The surface covered by this nanobody lay on a carboxymuconolactone decarboxylase from Pseudomonadota. It was formed by several helical stretches and adjoining loops, rich in charged and polar side chains.

Target sequence: MTDNDVLFPHTEAHKAKGDWNPIWDKLAELDAEFLEAYLAFRSVPHREGPLPQKYKELIMIAINAATTHLYAPGVRRHMQNALKAGATQDEIFETIQLTTVMGIHACNLAVPILIEEVEAMNKANNDS

Starting nanobody: EVQLVESGGGLVQAGGSLRLSCVASGISIEYALMAWYRQPPGNERDWVATIDVGDTHYADSVKGRFTVSRDNAKNTLYLQMNSLEPEDTATYYCWDYSYNIWGQGTLVTVSS

In silico complex, binder last:
């Protein structure tokens, strides 16, 4: 039974803890096996390995808080886990600060465009 | 290399108590999310209890009677079962979330 079990123990663990995204109700209805496989896949990098648990949780805070995700429930969950693994408030805040530094890419993108458009406007005004 | 081995099952009269053990090797259980399941004869495997860092959760049918705990020094997960009823008769399995592994199970028989 254990090796070929069709049980969904990862899904059940999330339900038992109340660690559940409401959208997953519909996802499980559509394909419960897919949800279980995702949760099992997601668990692999959290096994014991070269990164201490505290740092894995800090990295996951940063990933979930990054502008590509902005996923507050993930941020909350990984902060809870980080604190339980010994992370300090200051360490977590520094992690948050690090997620903001990529925001300079907005400047890197838009400032050259601004310079080009101002130059074009100045040329149009001078041609008159 | 990663193994979970349950023990402590046996025959017990209704109203009695029993403590199951799950010894882990090849992993540390200190920060592990782990669970107990049980499979009554001729039935599907059912969730019993879950333990994570700092919290525990129980199926309604066992709440108040069963307690899950861990001893990090012995790398062992426990299930303390009190006020046992014939409906608790099952093979009990422990399970680890991250490695998705099960023990071989230990049989608990509760007689009337």
């Amino acid at each position: 039974m254990t090796d070929n079990d069709v049980l969904f123990p990862h899904t059940e663990a999330h339900k038992a803890k109340g660690d559940w995204n409401p959208i997953w109700d519909k996802l499980a209805e559509l394909d419960a096996e897919f949800l279980e496989a995702y949760l099992a896949f997601r668990s692999v990098p959290h096994r014991e390995g070269p990164l201490p648990q505290k740092y894995k949780e800090l990295i996951m805070i940063a990933i979930n808080a990054a502008t590509t995700h902005l996923y507050a429930p993930g941020v909350r969950r990984h902060m809870q886990n980080a604190l339980k693994a010994g992370a300090t408030q200051d360490e977590i805040f520094e992690t948050i600060q690090l997620t903001t530094v990529m925001g300079i890419h907005a400047c890197n993108l838009a400032v050259p465009i601004l310079i080009e458009e101002v130059e074009a406007m100045n040329k149009a005004n001078n041609d008159s | 290399e990663v193994q979970l081995v349950e023990s402590g099952g046996g025959l017990v009269q209704a109203g009695g108590s029993l403590r199951l053990s799950c010894v882990a090797s090849g992993i540390s259980i200190e920060y592990a999310l782990m669970a107990w399941y049980r499979q009554p004869p001729g039935n599907e495997r059912d969730w019993v209890a879950t333990i994570d860092v700092g919290d525990t959760h129980y199926a309604d049918s066992v709440k108040g009677r069963f307690t899950v705990s861990r001893d990090n020094a012995k790398n062992t997960l426990y299930l303390q079962m009190n006020s046992l009823e014939p409906e608790d008769t099952a093979t009990y399995y422990c399970w680890d979330y991250s490695y998705n592994i099960w023990g071989q199970g230990t049989l608990v028989t509760v007689s009337s």

Residues are numbered sequentially along each chain, without an antibody numbering scheme. All structures and outcomes described here were computed, and none was measured in a laboratory. Each variant was made from, and compared with, the working design, the best one up to that point.

## D52K

In CDR2, the binder's D52 formed a salt bridge with the target's K17. With D52K, the modelled interaction got much weaker. The variant could not be placed reliably, probably because two positive charges now faced each other.

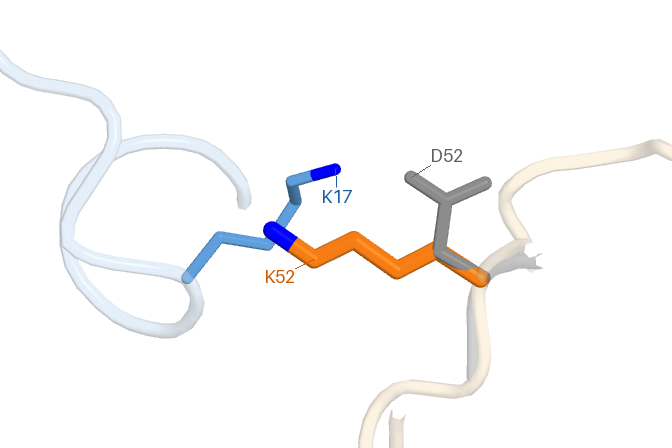
D52K laid onto the earlier design's pose near target K17, with the old side chain gray, the new one orange and target residues blue. Dashes in these pictures mark polar contacts in a single prediction; only those that persist from model to model count as bonds in the text.

## D52N

D52N kept roughly the shape of the aspartate that paired with target K17 but removed its charge. Predicted binding weakened greatly, and again no dependable pose emerged. Hydrogen bonding alone apparently could not replace the salt bridge.

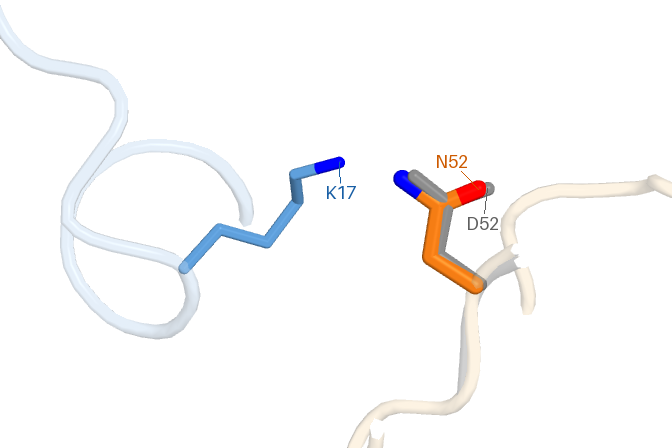
D52N laid onto the earlier design's pose beside target K17.

## S98A/Y99I

In CDR3, S98 hydrogen-bonded through its backbone to target S43 and R47, and both it and Y99 rested against R47. S98A/Y99I was predicted to bind more weakly. Its position on the target was uncertain, and the loss could not be assigned to either mutation.

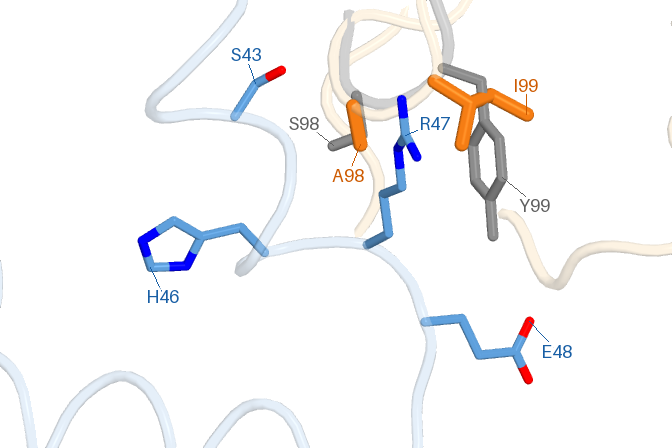
S98A/Y99I with target S43, H46, R47 and E48.

## S28A

S28A removed the hydroxyl from a CDR1 serine whose backbone hydrogen-bonded to target E48. Predicted binding was essentially unchanged, and the starting design was kept. The alanine only grazed E48, suggesting that the original bond contributed little.

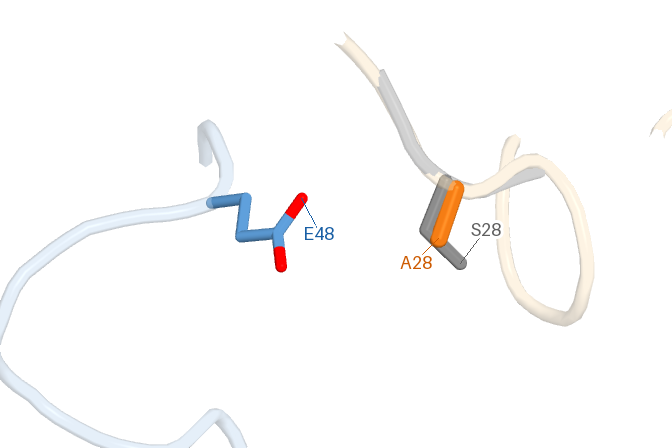
S28A beside target E48.

## S28T/Y97D

This variant paired S28T, opposite target E48, with Y97D in CDR3. The tyrosine had lain against target H10, A13, H14 and S43, hydrogen-bonding to H14 and, through its backbone, to H10. The modelled interaction got stronger, and S28T/Y97D became the working design.

T28 hydrogen-bonded to E48, while the smaller D97 kept the bonds to H10 and H14. The binder's Y37 gained a hydrogen bond to the target's P9 backbone, and its S98 lost the one to target S43. A carboxylate may suit the neighboring histidines, but neither mutation was tested alone.

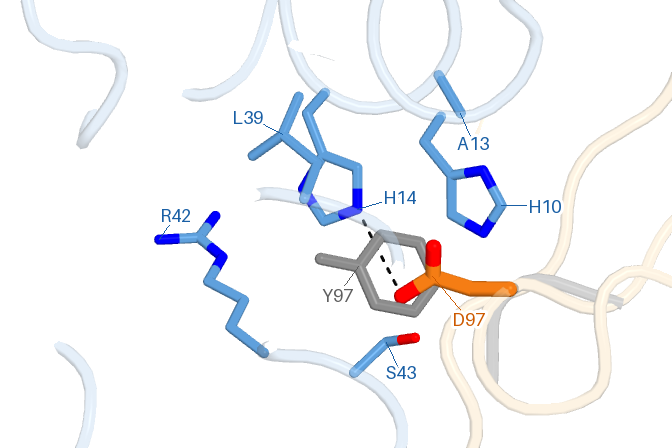
Y97D among target H10, A13, H14, L39, R42 and S43.

## D97Q

D97Q put a longer, neutral amide in place of the aspartate bonded to target H10 and H14. It was predicted to weaken binding sharply. No reliable pose was found, so the lost charge and the added length both remained possible causes.

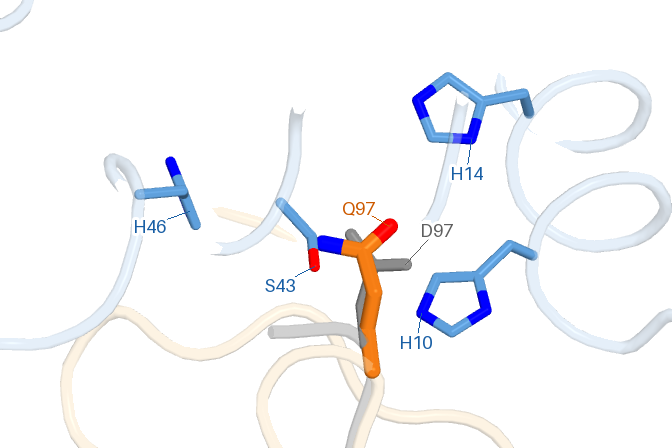
D97Q with target H10, H14, S43 and H46.

## D97T

D97T offered the same target histidines a short, branched side chain with a hydroxyl. This variant was also predicted to bind far more weakly and could not be placed with confidence. Being small and polar did not seem sufficient here.

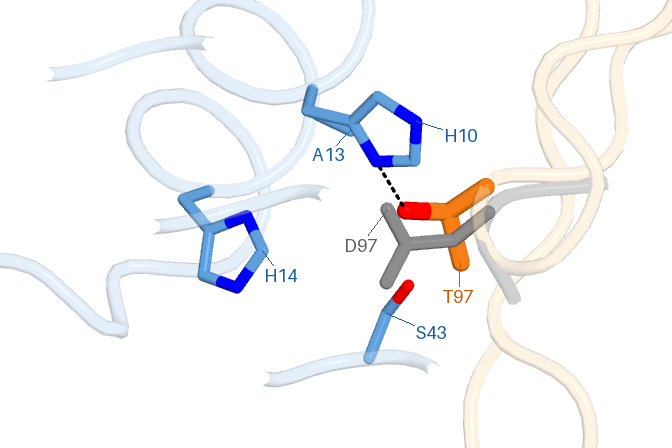
D97T with target H10, A13, H14 and S43.

## G54A

G54A added a methyl group in CDR2, where the glycine had only brushed target K84. The mutation was predicted to strengthen binding and was carried forward.

A54 settled against target Q80, and the binder's D52 gained a salt bridge with target R77, although its D97 lost close packing with target H14. The methyl probably filled a small gap, and because alanine is less flexible than glycine, it may also have steadied the loop.

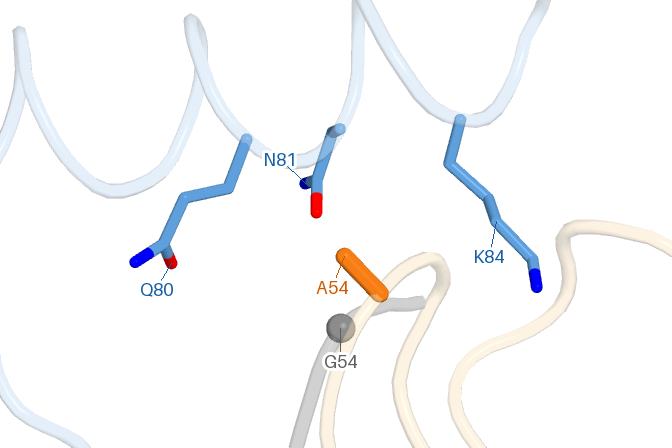
G54A near target Q80, N81 and K84.

## H57N

H57 in CDR2 lay against target A16 and K17 and hydrogen-bonded to the A16 backbone. With H57N the nanobody was predicted to bind more tightly, so the mutation joined the working design.

The asparagine kept both neighbors but lost the hydrogen bond, while the binder's D52 now also pressed against K17. A smaller side chain may have let the loop close more snugly around that lysine.

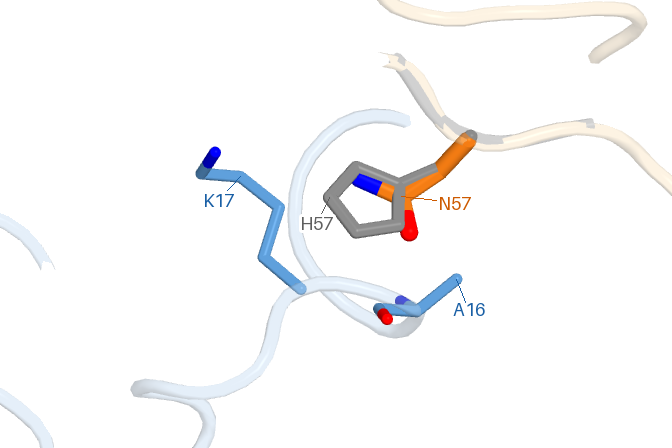
H57N against target A16 and K17.

## D52E

D52E lengthened by one methylene the binder's acid, which now formed salt bridges with both target K17 and R77. The modelled interaction became far weaker.

E52 paired only with K17. The binder's Y37, W47 and T50 lost contacts with target A13, although its D97 gained some with target H14 and S43. The longer side chain probably shifted the binder, suggesting that reach mattered as well as charge.

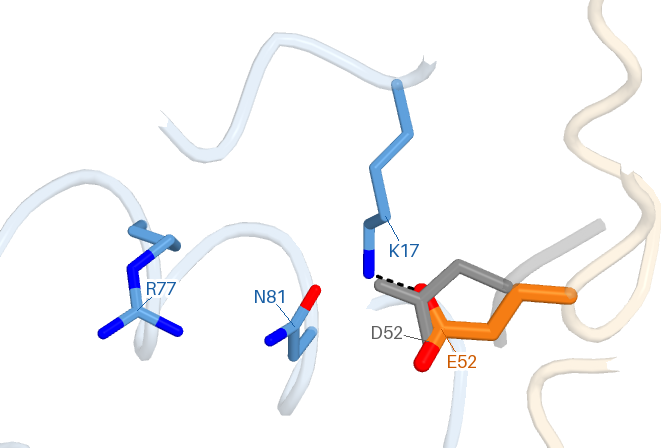
D52E with target K17, R77 and N81.

## V53T

V53 in CDR2 nestled against target N81 and K84, and V53T exchanged one of its methyls for a hydroxyl. Predicted binding weakened. Threonine kept the same neighbors without gaining a hydrogen bond, and the binder's D52 no longer lay closely against target K17. The spot seemed to prefer a nonpolar group.

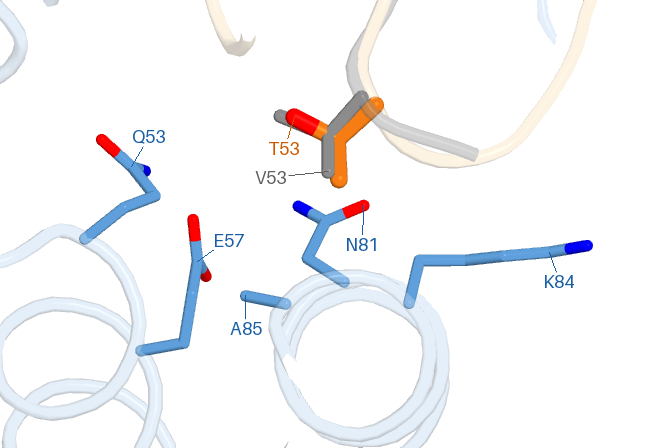
V53T among target Q53, E57, N81, K84 and A85.

## T50S/A54V

T50S/A54V changed CDR2 in two places. T50 had hydrogen-bonded to the target's A13 backbone, while A54 by now touched target Q80 and N81, bonding to the latter through its backbone. The variant was predicted to bind more weakly.

S50 scarcely reached A13, and V54 kept only Q80. The binder's Y37 and W47 also lost contacts with A13. The smaller serine, the bulkier valine or both may have disturbed the fit.

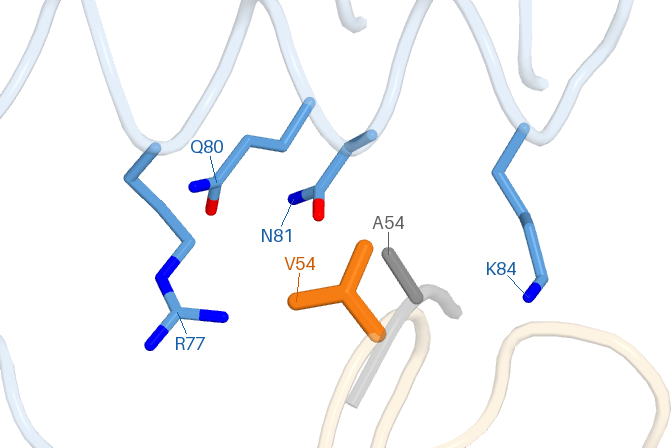
A54V near target R77, Q80, N81 and K84.

## D97S

D97S shortened and neutralized the CDR3 aspartate, which at this stage hydrogen-bonded to target H14 and, through its backbone, to H10 and S43. A large loss of binding was predicted.

Serine kept only the bond to H10, and farther away the binder's D55 lost a salt bridge with target K17. Together with the glutamine and threonine results, this suggested that a compact side chain here needed a carboxylate to hold H14. The original tyrosine may have compensated with its broad ring.

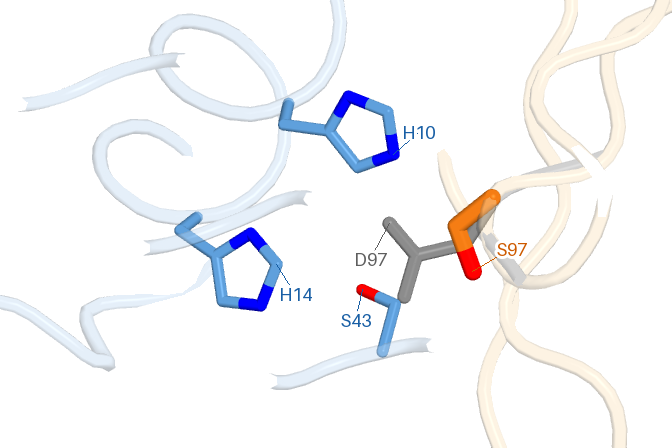
D97S with target H10, H14 and S43.

## T50M/S98V

T50M/S98V made two binder positions larger and more hydrophobic. T50 had bonded to the target's A13 backbone, and S98 had touched target S43 and R47. The modelled interaction got much weaker.

M50 leaned on target A16 instead, while V98 kept R47 and exchanged S43 for H46. As with T50S/A54V, the binder's Y37 and W47 lost contacts with A13. That hinted at a role for T50, though neither variant isolated it.

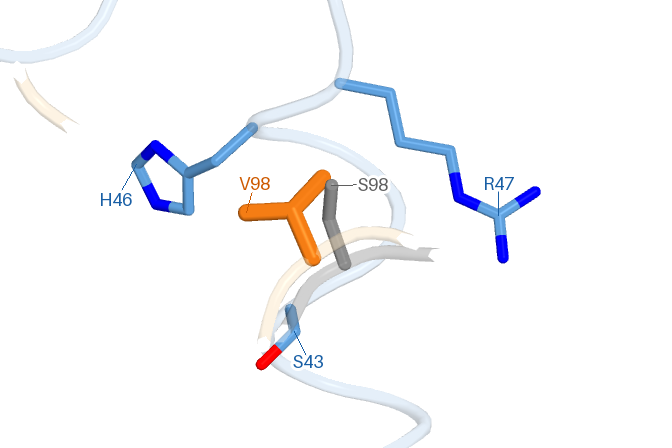
S98V with target S43, H46 and R47.

## Y99R

Y99R replaced the CDR3 tyrosine resting on target R47 with an arginine. Predicted binding stayed about level, and the tyrosine was retained. R99 still lay against R47 despite their like charges. Arginines can stack their flat guanidinium groups, which may have offset the repulsion.

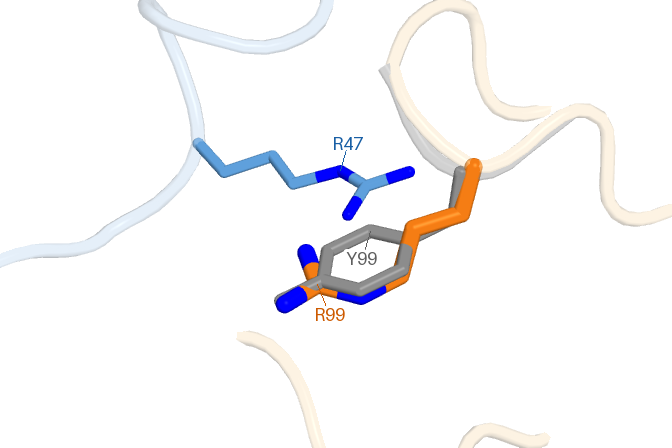
Y99R beside target R47.

## D52Y

D52Y placed an aromatic ring where the binder's aspartate bridged target K17 and R77. The nanobody was predicted to bind much more weakly.

Y52 touched target K17 and N81 but could form no salt bridge, and the binder's Y37, W47 and T50 lost contacts with target A13. A new bridge from binder D55 to target K84 did not compensate. Every substitution tried at this position pointed to a need for a short, negative side chain.

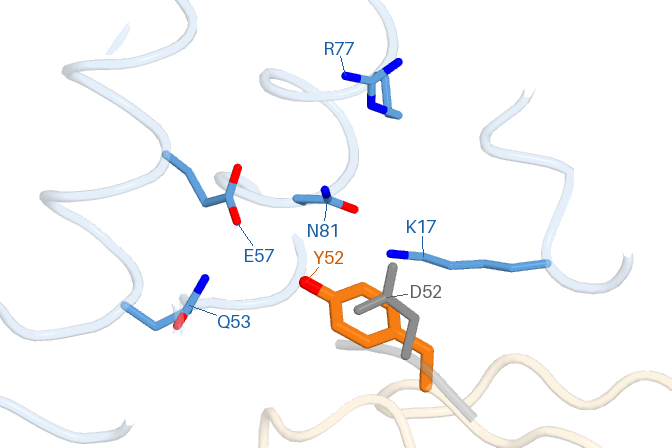
D52Y among target K17, Q53, E57, R77 and N81.

## L33G

L33G removed the CDR1 side chain that lay against target K17. This was predicted to weaken binding severely. Glycine made no lasting contact, and the binder's D55 and N57 also lost their interactions with K17. The leucine had probably supported the lysine's hydrocarbon stem, positioning it for these partners.

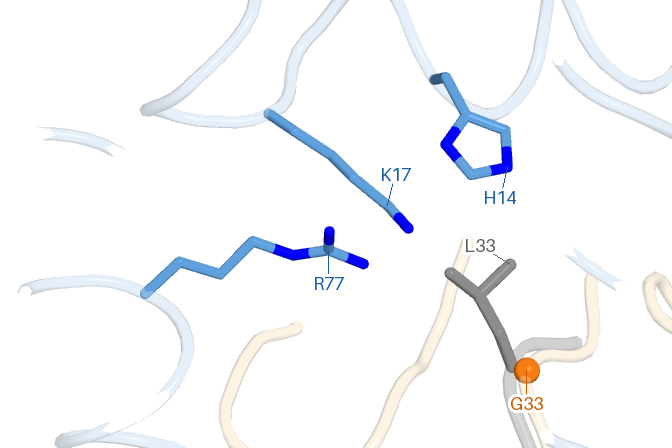
L33G near target H14, K17 and R77.

## D55P

D55 in CDR2 formed a salt bridge with target K17. With D55P, the modelled interaction weakened drastically, and no trustworthy pose remained. Proline both removes the charge and restricts the backbone, and either effect could have been responsible.

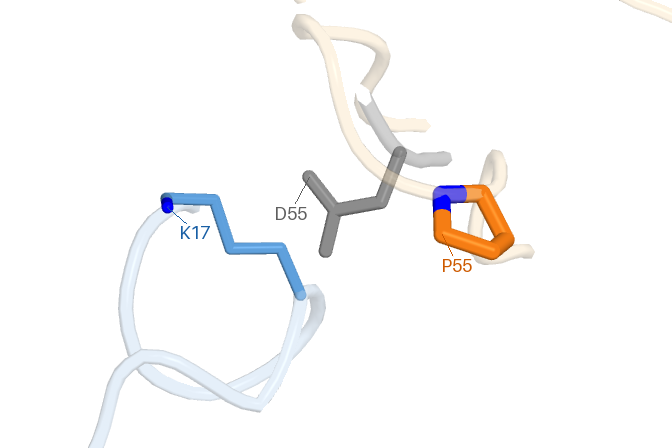
D55P beside target K17.

## The resulting design

The best design overall carried S28T/G54A/H57N/Y97D. It was predicted to bind far more tightly than the starting nanobody, and its interface was modelled with confidence.

Final nanobody: EVQLVESGGGLVQAGGSLRLSCVASGITIEYALMAWYRQPPGNERDWVATIDVADTNYADSVKGRFTVSRDNAKNTLYLQMNSLEPEDTATYYCWDDSYNIWGQGTLVTVSS

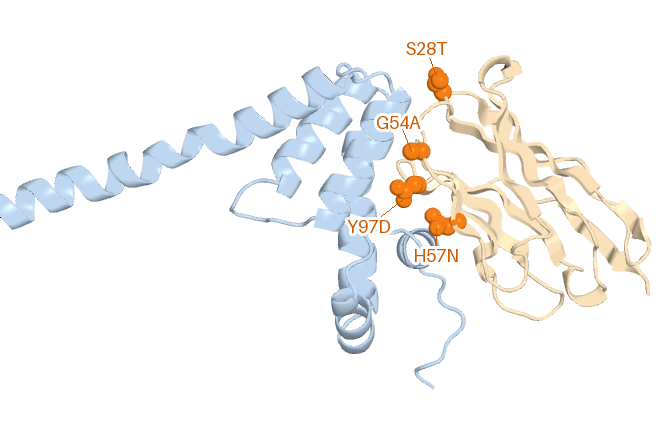
The final complex, with the target pale blue, the binder pale orange and the side chains that differ from the start as orange spheres.

The predictions favored a close fit around the target's K17. On the binder, this meant a short acid at 52 that also reached target R77, a second aspartate at 55, a hydrophobic leucine at 33 and a compact asparagine at 57. Nearby, nonpolar valine at 53 and small alanine at 54 suited the target's Q80, N81 and K84.

The other sensitive region was the target's stretch from P9 to H14. Here the predictions favored aspartate at binder position 97, and possibly threonine at 50. The binder's aromatic Y37, W47, W95 and W102 also covered this region but were never varied. Binder positions 28 and 99 appeared more tolerant.

The changes to avoid, judging by the predictions, were altering the charge or length at binder position 52, putting a neutral polar replacement for aspartate at 97, adding a hydroxyl at 53, removing the side chain at 33 and introducing proline at 55.